# Changing a nanobody against a Holliday junction resolvase

The target was a Holliday junction resolvase from Eubacteriales: MSINSKQKGKAGELELAKELAKYGYETRRSVQYNGKTEDSEADLVGLPGIHIECKRVEKLNIDDALEQADRDNKGKRDLPFYERVLPVVFHRKNRKKWKVTMYMEDFIELYREWSNGRG

The starting binder was a 122-residue nanobody: QVQLQESGGGLVQAGDSLRLSCTTSGSTFTVFAMGWFRQAPGEEREFGASIADDGRTNYADSVKGRFTISRDNAKNTVYLQMNSLKAEDTAVYYCAAFVDDLDSDDGWNYYWGQGTQVTVSS

The predicted pose of the binder on its target:
């Protein structure tokens, strides 16, 4: 019997947390945060400005997943620029790389900021 | 519990090099990633560099090409080699580790060192 299985939590969220840690982001499942977290509906918290929806599945309806992420984000996508939180689906099949899916207009806003910084 | 100890900070001149070390110790654990963050006075802590258990490294743009992160698994130590230092590199440098912590309710946790001061004067 392995005690490790109950200590590891949801396997897909742990996989994603490991990948984000390689980029220097400390993330935790929303149930690990104290009661002051602003994003209790996200699967992970700790990526600033992003509402994380994590899908570790072989078959994914991307429209349904993104609409769920947007609903759980509770309108923060429409806040003023410096308060905005974007709904993003992080998803992976077995033996495939992690991918993200987000609304195109949100991606273009990030791209605009990134391209302006390249100056 | 996992404990992190930084060393190697100090006062140097612009253009100098400095090597920081971070040694891990404590309970049984698996380290998935380690990294260095820094915090200048009045600013938020920012990412500097990281190294994953598969050897992949990542760097913030502000230090890329000047800083090199590496590890010595035999010594449970991660290093940050900082070359061509600038006044804007002045900060407290914190070591961090992402670990599989069997004592954690969720099976993973993040640990931070107490920090080491790096001051670069011209």
């Amino acid at each position: 019997m392995s005690i490790n299985s109950k200590q590891k939590g949801k396997a897909g969220e742990l996989e994603l947390a490991k990948e984000l840690a390689k980029y220097g982001y400390e993330t935790r499942r929303s149930v690990q945060y104290n009661g002051k977290t602003e994003d209790s509906e996200a699967d992970l918290v700790g990526l600033p400005g992003i509402h994380i929806e994590c899908k570790r599945v072989e078959k994914l309806n991307i429209d349904d997943a993104l609409e769920q992420a947007d609903r759980d984000n509770k309108g923060k996508r429409d806040l003023p620029f410096y308060e905005r939180v974007l709904p993003v689906v992080f998803h992976r099949k077995n033996r495939k790389k992690w991918k993200v899916t987000m609304y195109m207009e949100d991606f273009i806003e990030l791209y605009r900021e990134w391209s302006n910084g390249r100056g | 519990q996992v404990q992190l100890q930084e060393s190697g900070g100090g006062l140097v001149q612009a253009g100098d090099s400095l090597r920081l070390s971070c040694t891990t110790s404590g309970s049984t654990f698996t380290v998935f990633a380690m990294g260095w963050f820094r915090q200048a006075p009045g600013e938020e802590r920012e990412f500097g560099a990281s190294i994953a258990d598969d050897g992949r490294t990542n760097y913030a743009d502000s230090v890329k090409g000047r800083f090199t992160i590496s590890r010595d698994n035999a010594k449970n130590t991660v290093y940050l080699q900082m070359n061509s230092l600038k006044a804007e590199d002045t900060a407290v440098y914190y070591c961090a580790a992402f670990v599989d912590d069997l004592d954690s309710d969720d099976g993973w946790n993040y640990y931070w060192g107490q920090g080491t001061q790096v001051t670069v004067s011209s």

The site comprised a helical face of the target, including Leu14, Ala17, Lys18, Ala21, Lys22 and Tyr23, and the following loop from Gly24 to Arg29. Numbering is sequential along each chain rather than by antibody convention. All structures and outcomes were computed, and no affinity was measured. Each step changed the parent, meaning the best nanobody so far.

1. Phenylalanine 32 to tyrosine, asparagine 58 to tyrosine and valine 99 to alanine, against the start: the predicted advantage went to the variant, which became the parent. Tyr32 reached target Leu14 as well as Lys18. Tyr58 traded a hydrogen bond to the target's Lys22 backbone for packing against that residue, still touching Tyr23, while position 99 stayed off the interface. Binder Asp53 gained a salt bridge to target Lys18, and binder Trp108 reached target Arg28 and Leu44. No single change could be credited.

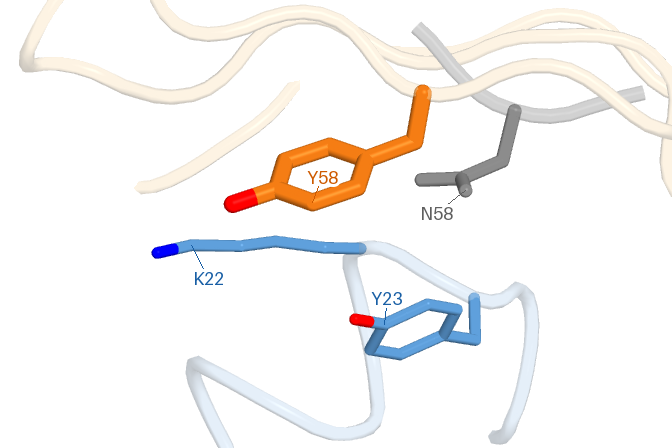
Asparagine 58 to tyrosine beside target Lys22 and Tyr23, with the old side chain gray, the new one orange and target residues blue. Dashes in these pictures mark polar contacts in a single prediction; some don't hold up in repeat predictions, and the text doesn't count them.

2. Aspartate 53 to serine, tyrosine 58 to asparagine, phenylalanine 98 to glutamine and tryptophan 108 to glutamate greatly weakened predicted binding. The variant could not be placed reliably. Phe98 had covered target Ala17, Lys18 and Ala21, and Trp108 had spanned helix and loop. Making both polar plausibly removed the interface's hydrophobic core, although the Asp53 salt bridge and Tyr58 ring went too.

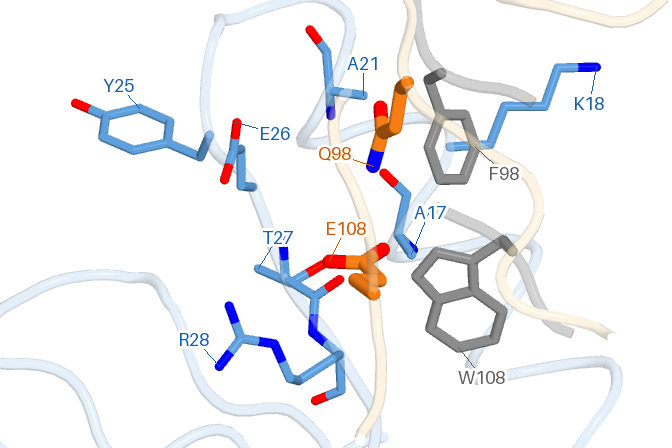
Tryptophan 108 to glutamate and phenylalanine 98 to glutamine, overlaid on the parent's pose near target Ala17, Lys18, Ala21 and Thr27.

3. The predicted interface for tyrosine 32 to serine was far worse than the parent's. No dependable binding mode emerged. Serine was probably too short to replace a ring lying against target Leu14 and Lys18.

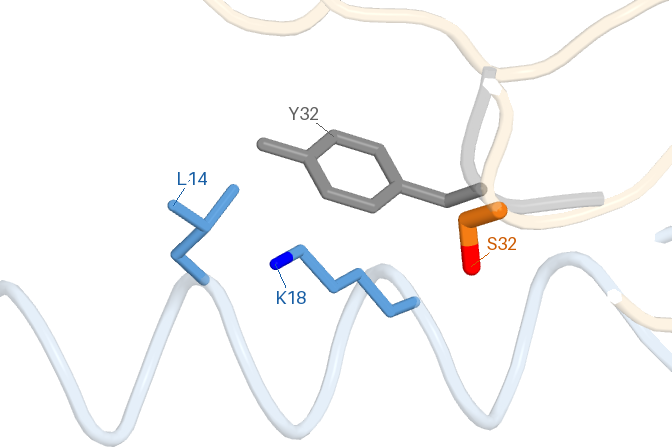
Tyrosine 32 to serine, with target Leu14 and Lys18.

4. Alanine 33 to valine, against the parent: the prediction favored the variant, which was carried forward. Alanine had made no consistent contact in the parent, whereas valine met target Ala21 and Lys22. Its extra methyl groups apparently filled a small gap against the helix.

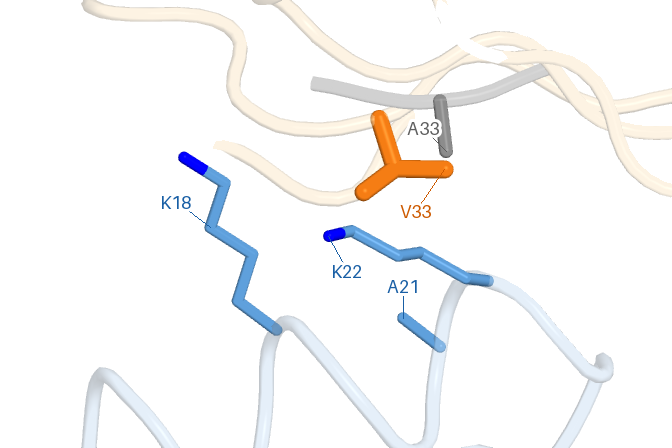
Alanine 33 to valine, with target Lys18, Ala21 and Lys22.

5. Alanine 52 to glutamate sharply weakened modelled binding. Alanine had rested against target Lys22, and despite the prospect of a charge pair, glutamate left the placement uncertain. There may have been room only for something small.

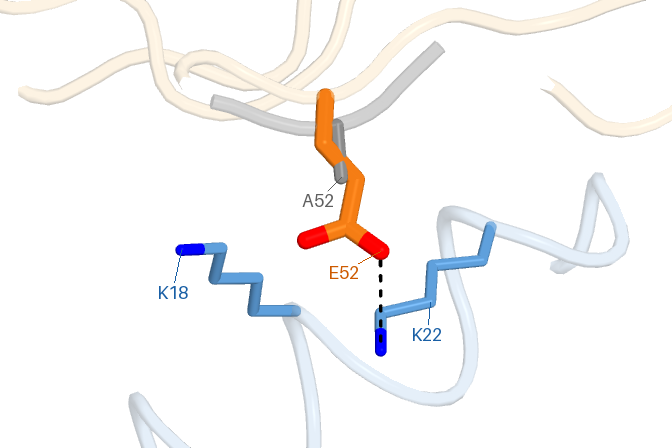
Alanine 52 to glutamate, with target Lys18 and Lys22.

6. The computed interface for valine 33 to aspartate fell far below the parent's. No convincing complex formed. Aspartate presumably paid heavily for shedding water where valine had made nonpolar contact with target Ala21 and Lys22.

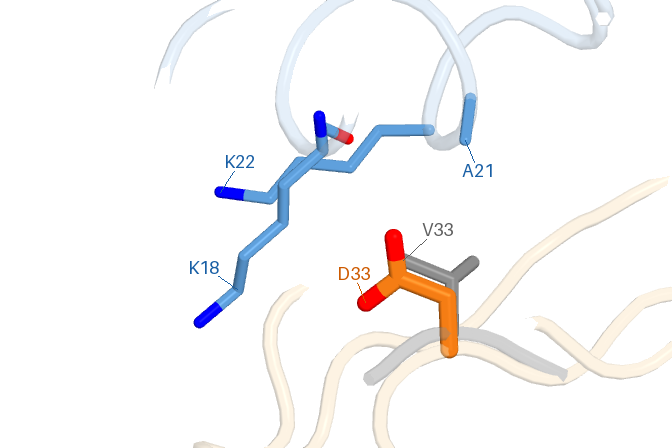
Valine 33 to aspartate, overlaid on the parent's pose near target Lys18, Ala21 and Lys22.

7. Aspartate 53 to tryptophan, phenylalanine 98 to tyrosine, leucine 102 to alanine and tryptophan 108 to glutamine, against the parent: a large predicted advantage to the parent. The variant's position was unresolved. Losing the salt bridge to target Lys18, adding a hydroxyl against the helix, or removing the indole from target Leu14 and Leu44 could each have hurt.

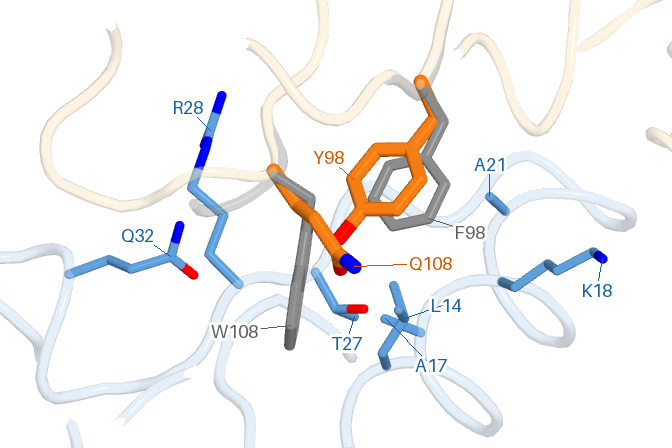
Tryptophan 108 to glutamine and phenylalanine 98 to tyrosine, overlaid on the parent's pose near target Leu14, Ala17, Lys18 and Ala21.

8. Tyrosine 58 to serine weakened predicted binding. Serine hydrogen-bonded to the target's Lys22 backbone, and binder Asp54 and Arg56 formed salt bridges with target Lys22 and Glu19, respectively. These polar gains seemingly failed to repay the ring's lost packing against target Lys22 and Tyr23.

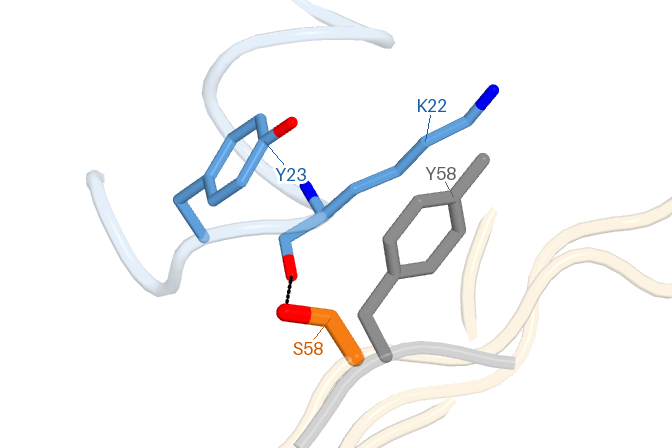
Tyrosine 58 to serine, with target Lys22 and Tyr23.

9. The modelled interface for tyrosine 110 to asparagine was worse than the parent's. Asparagine still touched target Glu26, and binder Trp112 added packing and a hydrogen bond there, so the contacts alone did not explain the loss.

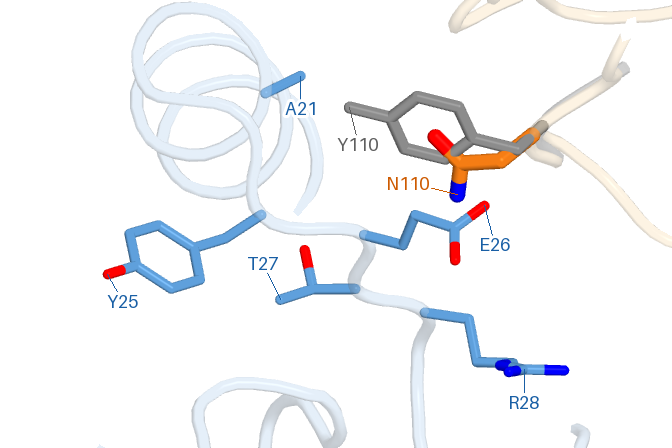
Tyrosine 110 to asparagine, with target Ala21 and Tyr25 through Arg28.

10. Leucine 102 to methionine, aspartate 105 to tyrosine, asparagine 109 to glutamate and tyrosine 110 to isoleucine, against the parent: the parent kept the predicted advantage. Glu109 turned a hydrogen bond with target Arg28 into a salt bridge, and Ile110 stayed against target Glu26. But the nanobody shifted, its Asp100 replacing Asp53 opposite target Lys18. Binder Tyr32 and Phe98 both left target Leu14, which may have been the cost.

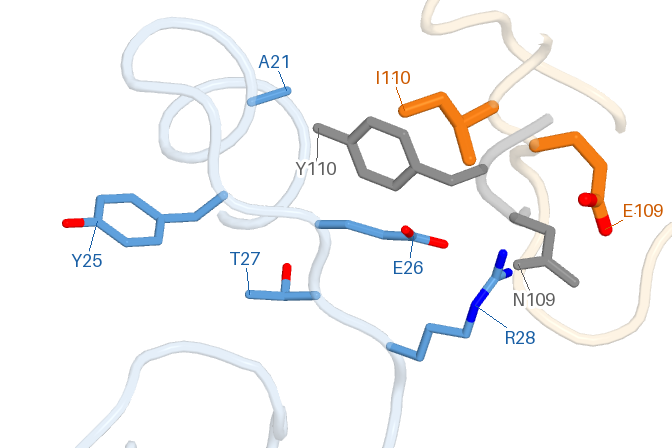
Tyrosine 110 to isoleucine and asparagine 109 to glutamate, with target Ala21 and Tyr25 through Arg28.

11. Tyrosine 32 to tryptophan, serine 50 to alanine, aspartate 106 to tryptophan and tyrosine 110 to serine greatly weakened computed binding. Without a trustworthy model, the cause stayed open. Asp106 had only grazed target Gln32, but the other changes enlarged a ring against the helix, removed Ser50's hydrogen bond to the target's Lys22 backbone and took a ring off target Glu26.

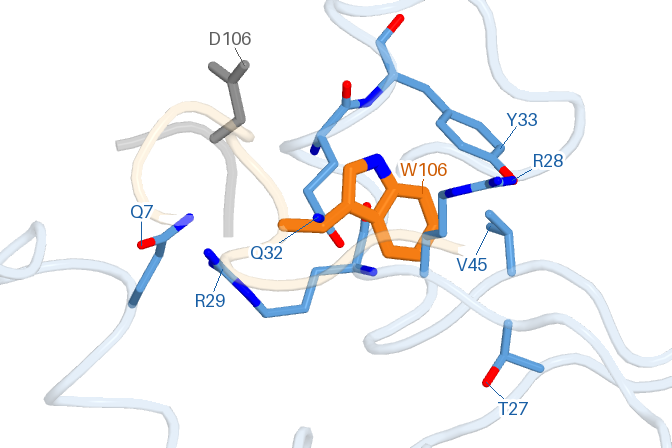
Aspartate 106 to tryptophan, overlaid on the parent's pose near target Arg28, Arg29 and Gln32.

12. The predicted interface for serine 50 to arginine, leucine 102 to asparagine and aspartate 103 to serine was far poorer than the parent's. The nanobody found no reliable fit. Of the replaced residues, only Ser50 had consistently touched the target, making a bulky cation beside target Lys22 the likeliest problem.

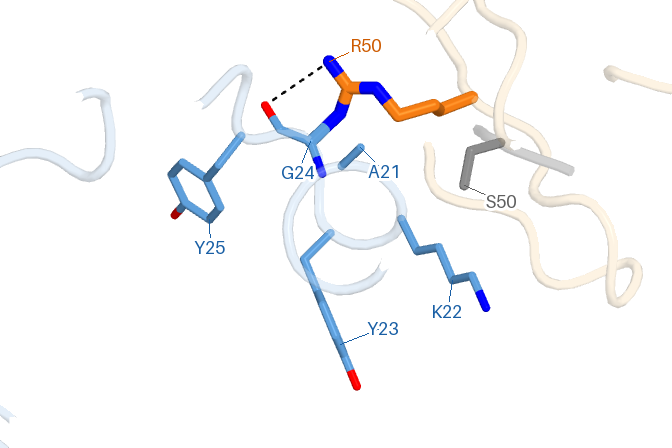
Serine 50 to arginine, with target Ala21 through Tyr25.

13. Serine 50 to isoleucine, against the parent: the prediction strongly favored the parent. The variant's placement was doubtful. Isoleucine had no hydroxyl to offer the target's Lys22 backbone, and its branched side chain probably crowded that spot.

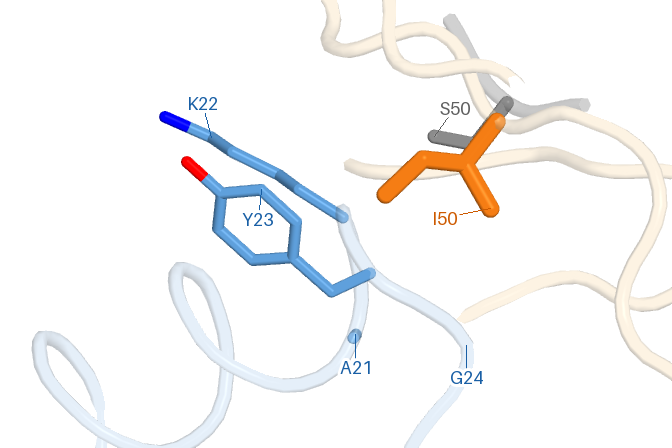
Serine 50 to isoleucine, overlaid on the parent's pose near target Ala21 through Gly24.

14. Valine 33 to glutamine, phenylalanine 98 to valine, aspartate 103 to methionine and aspartate 106 to serine severely weakened predicted binding. No clear arrangement emerged. The aspartates had made little or no contact, so I suspected disrupted packing around target Ala21, which Val33 and Phe98 had shared.

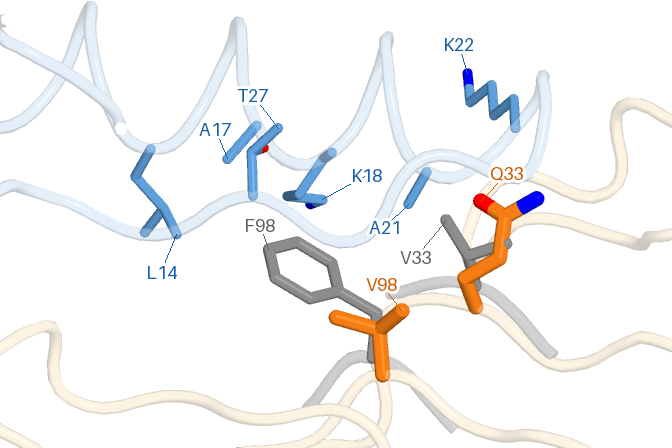
Phenylalanine 98 to valine and valine 33 to glutamine, with target Leu14, Ala17, Lys18, Ala21 and Lys22.

15. The computed interface for serine 50 to tyrosine was far worse than the parent's. The complex was poorly defined. Tyrosine kept a hydroxyl, but presumably held it too far out to reproduce serine's bond to the target's Lys22 backbone.

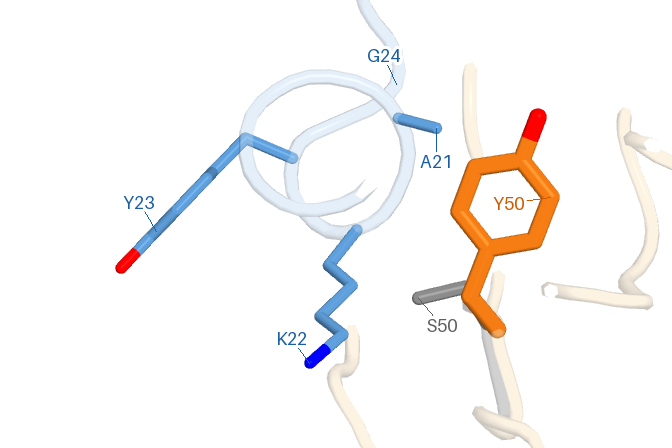
Serine 50 to tyrosine, with target Ala21 through Gly24.

16. Tyrosine 110 to lysine, against the parent: the modelled advantage stayed with the parent. Lysine formed a salt bridge with target Glu26, but the nanobody shifted. Its Tyr32 left target Leu14, its Ser50 lost packing against target Lys22, and its Asp100 took over from Asp53 at target Lys18. The new charge pair apparently did not offset the rearrangement.

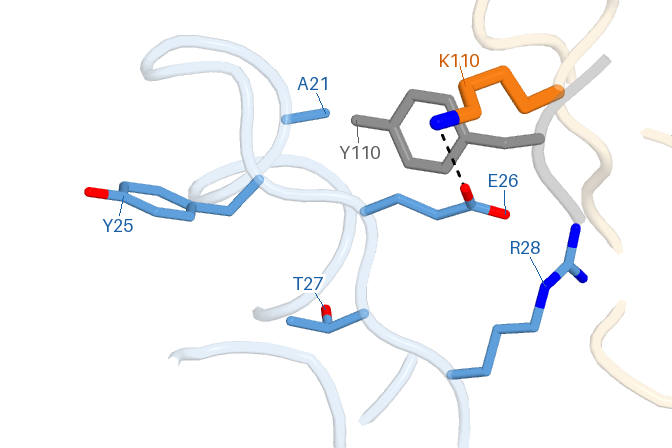
Tyrosine 110 to lysine, with target Ala21 and Tyr25 through Arg28.

17. Serine 50 to tyrosine, aspartate 103 to isoleucine, aspartate 105 to arginine and tryptophan 108 to tyrosine greatly weakened predicted binding. No credible placement was found. Tyr108 offered less surface to target Leu14 and Leu44, but Tyr50 alone had already caused a large loss, so the other changes could not be judged.

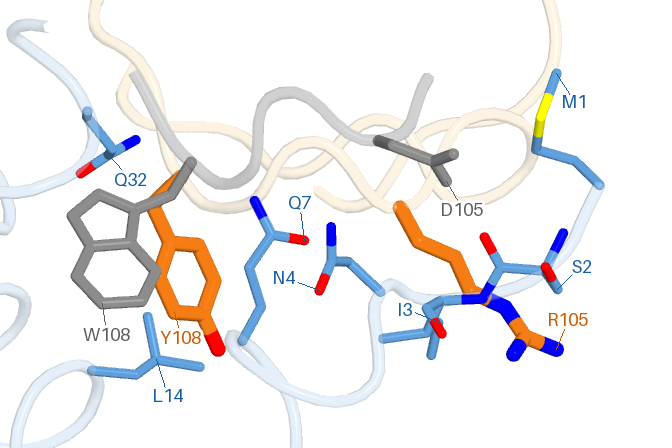
Tryptophan 108 to tyrosine and aspartate 105 to arginine, overlaid on the parent's pose near target Asn4, Gln7, Leu14 and Gln32.

18. The predicted interface for threonine 28 to serine, leucine 102 to arginine, aspartate 105 to proline and tyrosine 110 to phenylalanine was better than the parent's, and all four changes were kept. Phe110 retained target Glu26 and also reached Ala21, while binder Ser28, Arg102 and Pro105 made no lasting contact. A ring without the hydroxyl may have settled more snugly, though effects on the binder's loop shape could not be excluded.

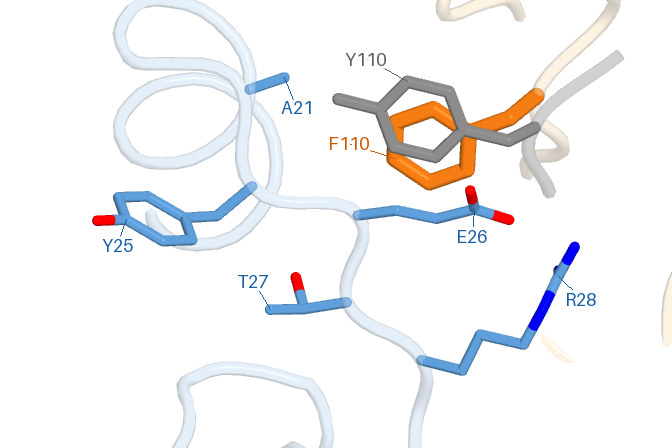
Tyrosine 110 to phenylalanine, with target Ala21 and Tyr25 through Arg28.

The best design combined steps 1, 4 and 18, and its predicted interface was far better than the starting one, though modelled with only moderate confidence: QVQLQESGGGLVQAGDSLRLSCTTSGSSFTVYVMGWFRQAPGEEREFGASIADDGRTYYADSVKGRFTISRDNAKNTVYLQMNSLKAEDTAVYYCAAFADDRDSPDGWNFYWGQGTQVTVSS

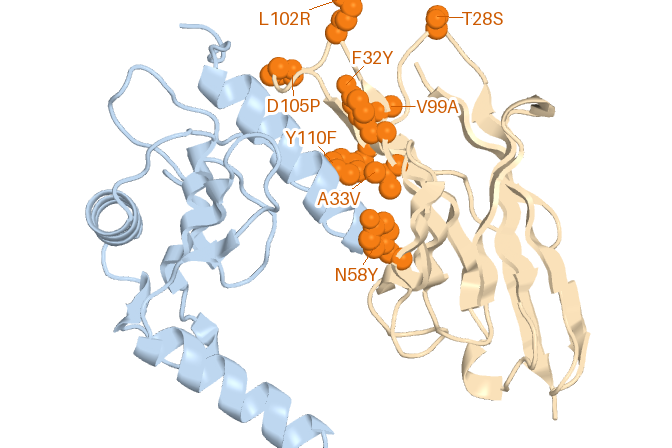
The final complex, with the target pale blue, the binder pale orange and side chains that differ from the start as orange spheres.

The predictions favored aromatic and hydrophobic packing along the target's helix, even against its lysines. On the binder, single changes supported a ring at Tyr32 and Tyr58, a compact hydrophobe at Val33, and small residues at Ala52 and Ser50, the latter bonding to the target's backbone. Position 110 did best with an aromatic beside target Glu26. Binder Phe98 and Trp108 made broad contacts, though neither was changed alone. Around this core, binder Phe37 and Phe47 covered target Gly24, binder Asp53 paired with target Lys18, and binder Asp106 and Asn109 engaged target Arg28. The predictions disfavored bulk at binder position 50, acids at 33 or 52, and giving up a packed ring for a hydrogen bond or salt bridge.